Client: The target is a DUF465 domain-containing protein from Undibacterium: MDRIASMLPDLIQDLENFQRVLSELAIEEFELRKIESALEARSAHPANFPDLAKKRAQVSALKEAAAHLHSRLSGRIEQRQRDLFDQMPTFH

The starting binder is a nanobody, numbered sequentially along its chain: QVQLQESGGGLVQAGGSLRLSCTYSGQIYKLIGMGWFRQAPGKERETVATISLGSGRTQYADAVKGRFTISRDNAKDTVYLEMNSLKPEDTAVYYCASLLVNRDGIKWENWGQGTQVTVSS

Predicted complex (target, then binder):
Amino acid sequence: MDRIASMLPDLIQDLENFQRVLSELAIEEFELRKIESALEARSAHPANFPDLAKKRAQVSALKEAAAHLHSRLSGRIEQRQRDLFDQMPTFH
Amino acid sequence: QVQLQESGGGLVQAGGSLRLSCTYSGQIYKLIGMGWFRQAPGKERETVATISLGSGRTQYADAVKGRFTISRDNAKDTVYLEMNSLKPEDTAVYYCASLLVNRDGIKWENWGQGTQVTVSS
């Protein structure tokens, strides 16, 4: 009984963390895409963006954080489903 | 902040095997990787193996390729280092560390206390 209830706050925290990382990623990806589009169209020069490599690394790292949280959520959901099934009363 | 706990070290004969574990906890929402490092007496700390927690992509030092395997279990918040065909030169204190994306960069942080691995000939 209490094991299933004690796992729910961890799942909620993981979901909130996942949403937070995805929101940050969306903002940073959008900004990076605008810069890269301007460079590809030759309407800007790489020297106009001295932190471009750092921004690319940041976006890549946020994708890794999102993938980690997704994998963690999938594993926890599977474990909770097994625990719930094992601990549920039998119904007629 | 991320907290780490290593385990699994010990004394083993050359050619033997050992498995290290590193369990992480705390503020993990920007945690992107884990790594195993080692420091032998009188030597500088060196990278042994790293793993991306998202993709599972791994990297190894040349000295351990083919003998050591790093792996992860994201549901258990644990990373493993499986060490096979151990040699006396693998003798060191082994540390795990976490790789975090912070606003000032991507850094190895939150080092464990270390676990001793001793390989006798």

Where do they meet?

Consultant: On a helical surface spanning target residues Asn17 to Glu24 and Lys54 to Arg76. All three binder CDR loops take part, along with some framework. The structures and binding effects here are computed predictions, not measurements.

Client: The first round is Tyr29Phe, in binder CDR1. The tyrosine rests against target Asn17, Arg20 and Val21. What does this do to binding?

Consultant: Predicted binding becomes weaker, with no reliable placement on the target. Only a hydroxyl is removed, and the contacts don't explain the loss. The starting design remains the parent, meaning the best so far.

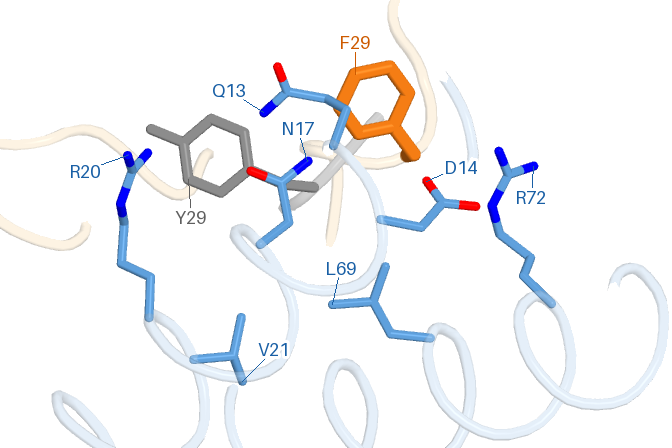
Tyr29Phe near target Asn17, Arg20 and Val21, with the old side chain gray, the new one orange and target residues blue. Each close-up shows one of several predicted models, with close polar atoms joined by dashes; the discussion ignores those that don't recur across predictions.

Client: Binder Ser55, in CDR2, hydrogen-bonds through its backbone to target Glu64. Is Ser55Arg harmful or helpful?

Consultant: Helpful, the predictions suggest, and it joins the parent. The backbone bond persists. A positive charge near the glutamate may help, though no salt bridge appears.

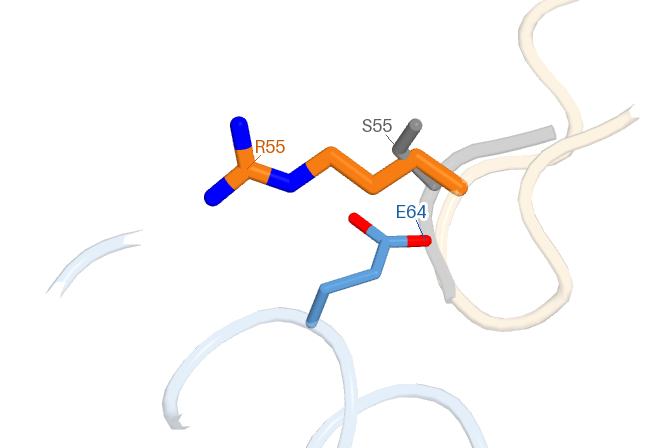
Ser55Arg beside target Glu64.

Client: In this parent, binder Tyr29 also hydrogen-bonds to target Arg20. Does Tyr29Ile leave affinity intact?

Consultant: No, predicted affinity drops sharply, and the pose is uncertain. Isoleucine cannot make that bond, which may matter in this particular parent.

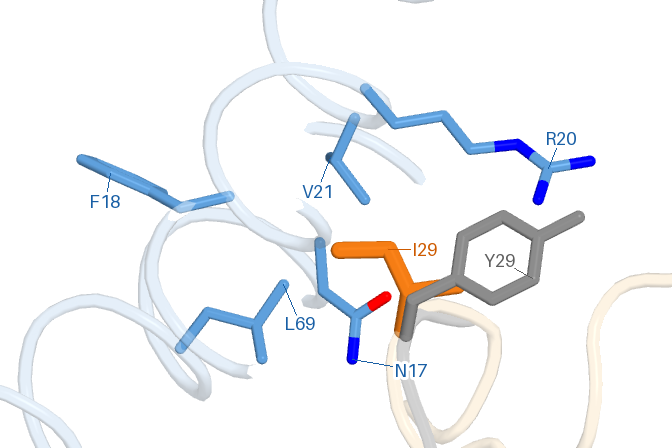
Tyr29Ile laid onto the earlier pose, near target Asn17, Arg20 and Val21.

Client: Binder Leu53, in CDR2, lies against target His68. What should we expect from Leu53Thr?

Consultant: Probably much diminished binding, with no dependable pose. Threonine is shorter and branches next to the backbone, so it may cover the histidine ring poorly.

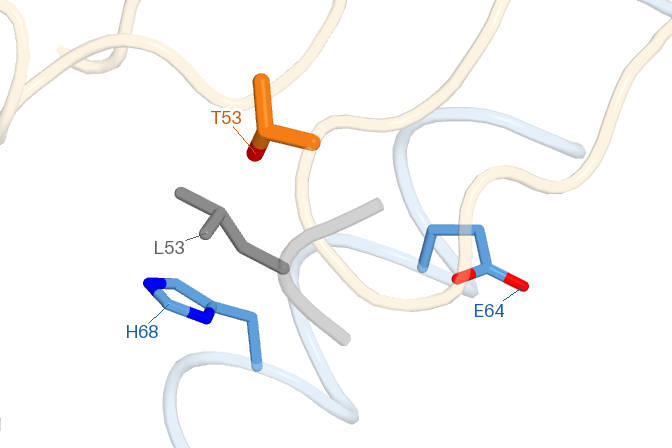
Leu53Thr near target Glu64 and His68.

Client: Binder Leu31, in CDR1, also packs against target His68 and hydrogen-bonds to it through the backbone. If we make Leu31His, do we lose affinity?

Consultant: Yes, predicted affinity falls steeply, and the binder finds no clear position. A flat, polar ring may fit badly where leucine sits.

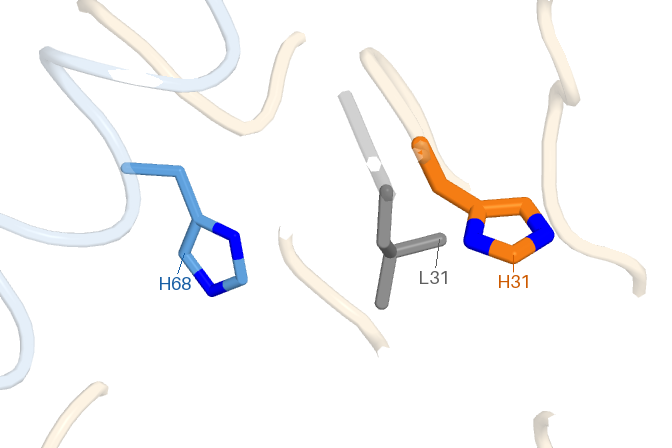
Leu31His laid onto the earlier pose, beside target His68.

Client: Binder Lys30 forms a salt bridge with target Glu24, Ser52 hydrogen-bonds to target Glu64, and Ile106 in CDR3 contacts target Ala57 and Ala61. Does Lys30Asn/Ser52Tyr/Ile106Phe sacrifice binding strength?

Consultant: Yes, modelled strength is sacrificed, and the pose is unresolved. Losing the charge or crowding the site with rings could be responsible, but the substitutions cannot be separated.

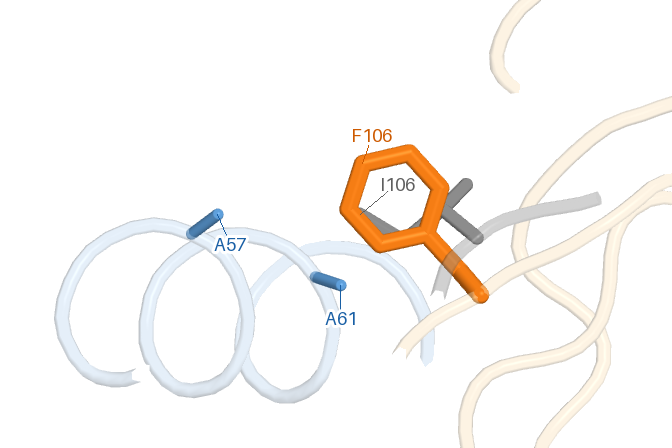
Ile106Phe near target Ala57 and Ala61.

Client: Returning to the binder leucine against target His68, what consequence does Leu31Phe have?

Consultant: Predicted binding becomes much weaker, without a trustworthy pose. Phenylalanine is hydrophobic too, so shape probably matters as well as polarity.

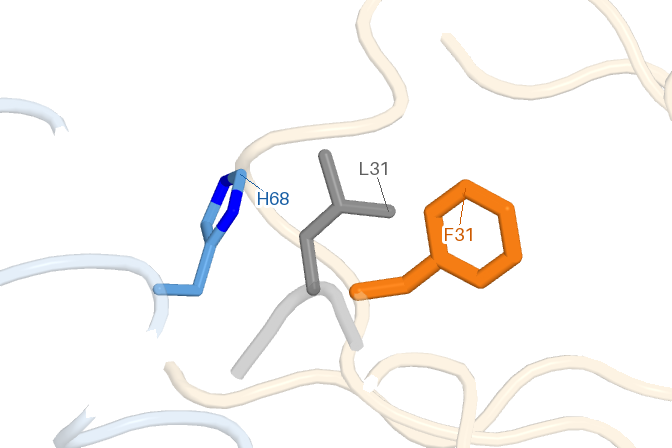
Leu31Phe beside target His68.

Client: Binder Tyr29 covers target Asn17, Arg20 and Val21, while Asn102 in CDR3 only grazes target Gln58. Is Tyr29Lys/Asn102Gly harmful or helpful?

Consultant: Very harmful in the predictions, which settle on no pose. Lysine near target Arg20 could be repelled, and glycine could loosen the loop. Neither is tested alone.

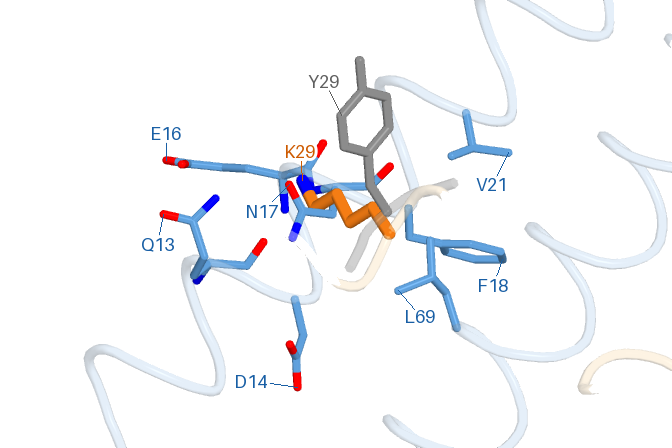
Tyr29Lys laid onto the earlier pose, near target Asn17 and Val21.

Client: Does Leu31Val, a smaller binder side chain against target His68, leave affinity intact?

Consultant: No, computed affinity drops, though less than with the rings. The placement is doubtful, but valine may simply be too short to match leucine's packing.

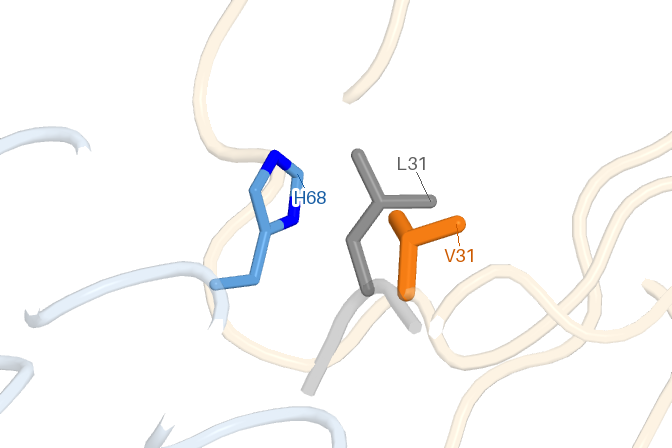
Leu31Val beside target His68.

Client: Binder Ser52 bonds to target Glu64, Leu53 meets target His68, and Arg103 in CDR3 brushes target Lys54. What is the expected outcome of Ser52Thr/Leu53Thr/Arg103Asp?

Consultant: Probably far poorer binding, with no convincing pose. Leu53Thr alone also causes a large predicted loss, so this says little about the other two.

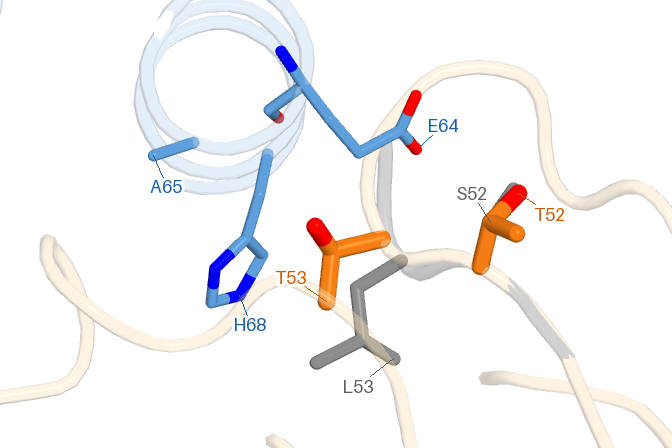
Ser52Thr/Leu53Thr laid onto the earlier pose, near target Glu64, Ala65 and His68.

Client: If we make Leu31Tyr, again replacing the leucine on target His68, do we lose affinity?

Consultant: Yes, a great deal in the predictions, and no firm pose emerges. All three rings fare badly here, suggesting a space shaped for leucine.

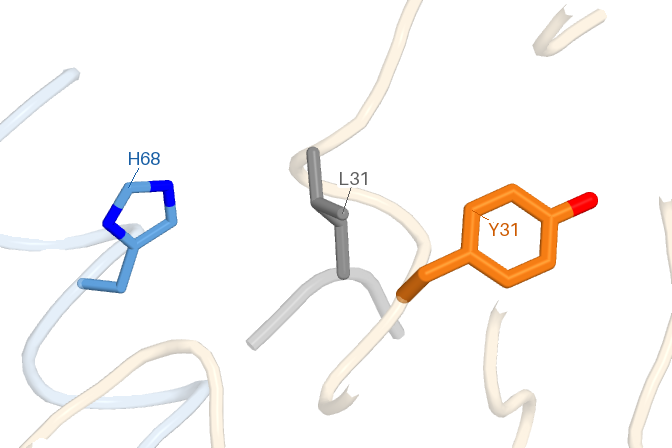
Leu31Tyr beside target His68.

Client: Does Leu53Ile, at the other binder leucine touching target His68, sacrifice strength?

Consultant: Yes, modelled strength falls heavily, and the pose is unreliable. Isoleucine matches leucine's size but branches early, like threonine, so branching is the likely problem. The parent still carries only Ser55Arg.

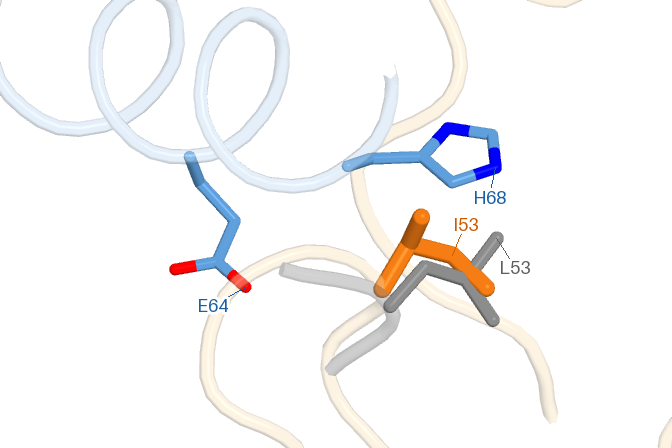
Leu53Ile laid onto the earlier pose, near target Glu64 and His68.

Client: Binder Val101, in CDR3, touches target Ala61. What does Val101Trp do to binding?

Consultant: Predicted binding becomes stronger, and the substitution is kept. Tryptophan reaches target Glu24 and Leu62 as well as Ala61, and binder Asp77 now packs against target Arg72. The broader contact apparently outweighs two lost salt bridges, binder Lys30 to target Glu24 and binder Asp77 to target Arg76.

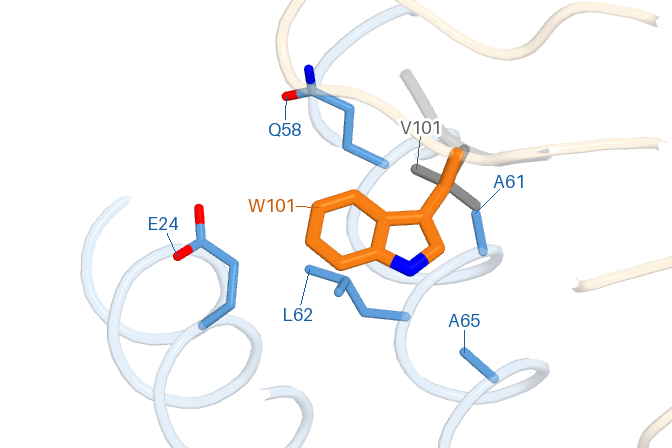
Val101Trp among target Glu24, Ala61 and Leu62.

Client: Binder Ser52 packs against and hydrogen-bonds to target Glu64, which also bonds to the backbone of binder Arg55. Is Ser52Thr/Arg55Ser harmful or helpful?

Consultant: Helpful, by prediction, and both enter the parent. Thr52 keeps the packing but not the hydrogen bond here, while the restored Ser55 adds a side-chain bond to its backbone one. Small hydroxyl residues seem to suit this glutamate, though neither earns separate credit.

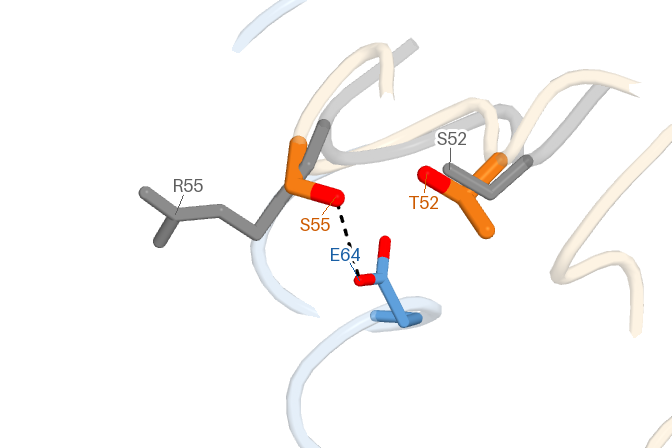
Ser52Thr/Arg55Ser around target Glu64.

Client: Binder Tyr29 rests on target Asn17, Arg20 and Val21, Trp101 spans target Glu24, Ala61 and Leu62, and Trp108 in CDR3 has no steady target contact. Does Tyr29Ile/Trp101Val/Trp108Tyr leave affinity intact?

Consultant: Predicted affinity actually increases, making this the parent. Ile29 covers the same three residues, Val101 meets target Gln58 and Ala61, and Tyr108 still makes no lasting contact. Binder Lys30 regains its salt bridge to target Glu24 and packs against Leu62, perhaps using room the tryptophan vacates. Binder Arg103 loses a backbone bond to target Gln58. Since Tyr29Ile alone fares badly in an earlier parent, its effect apparently depends on the other residues.

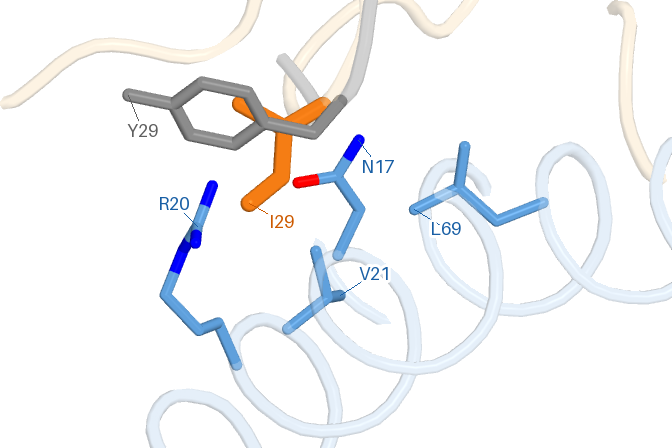
Tyr29Ile against target Asn17, Arg20 and Val21.

Client: Binder Ile29 now occupies that patch, Thr52 packs against and again hydrogen-bonds to target Glu64, and Asp104 in CDR3 skims target Lys54. What should we expect from Ile29Phe/Thr52Ser/Asp104Tyr?

Consultant: Probably greatly diminished binding, with no credible pose. Phenylalanine at 29 also does poorly in the first round, but any of the three could contribute.

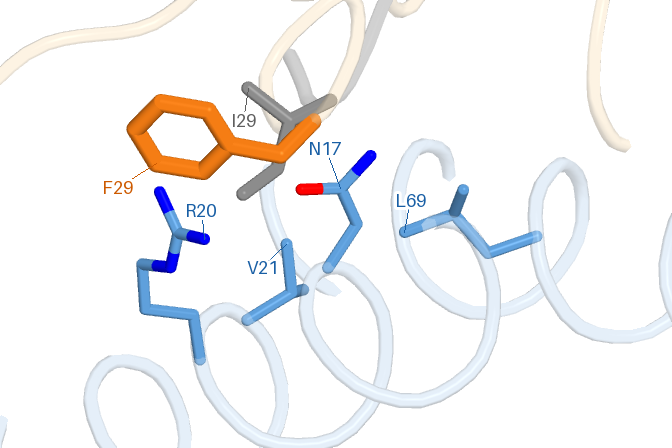
Ile29Phe near target Asn17, Arg20 and Val21.

Client: Which design is best overall?

Consultant: The one carrying Tyr29Ile/Ser52Thr/Trp108Tyr relative to the start. It is predicted to bind far better, with moderate confidence in the interface. Its sequence is: QVQLQESGGGLVQAGGSLRLSCTYSGQIIKLIGMGWFRQAPGKERETVATITLGSGRTQYADAVKGRFTISRDNAKDTVYLEMNSLKPEDTAVYYCASLLVNRDGIKYENWGQGTQVTVSS

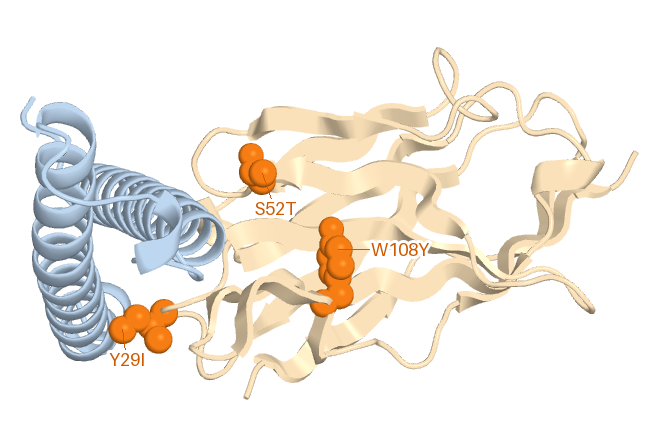
The final complex, with the target pale blue, the binder pale orange and side chains that differ from the start as orange spheres.

Client: What does this target want from a binder?

Consultant: The predictions favor leucines at binder 31 and 53 against target His68. Around target Glu64 they favor small hydrogen-bonding residues, Thr52 and Ser55, supported by the Gly54 backbone.

On the patch around target Val21, they favor tyrosine or isoleucine at binder 29, depending on the other residues. Target Glu24 and Leu62 accept either the binder's Trp101 or its Lys30 with valine at 101. Binder Ile32 and Ile106 cover the target's alanines, while Ile28, Asn74 and Asp77 meet target Arg72, though none is tested alone.

They disfavor rings or valine at binder 31, early-branching side chains at 53, and phenylalanine at 29.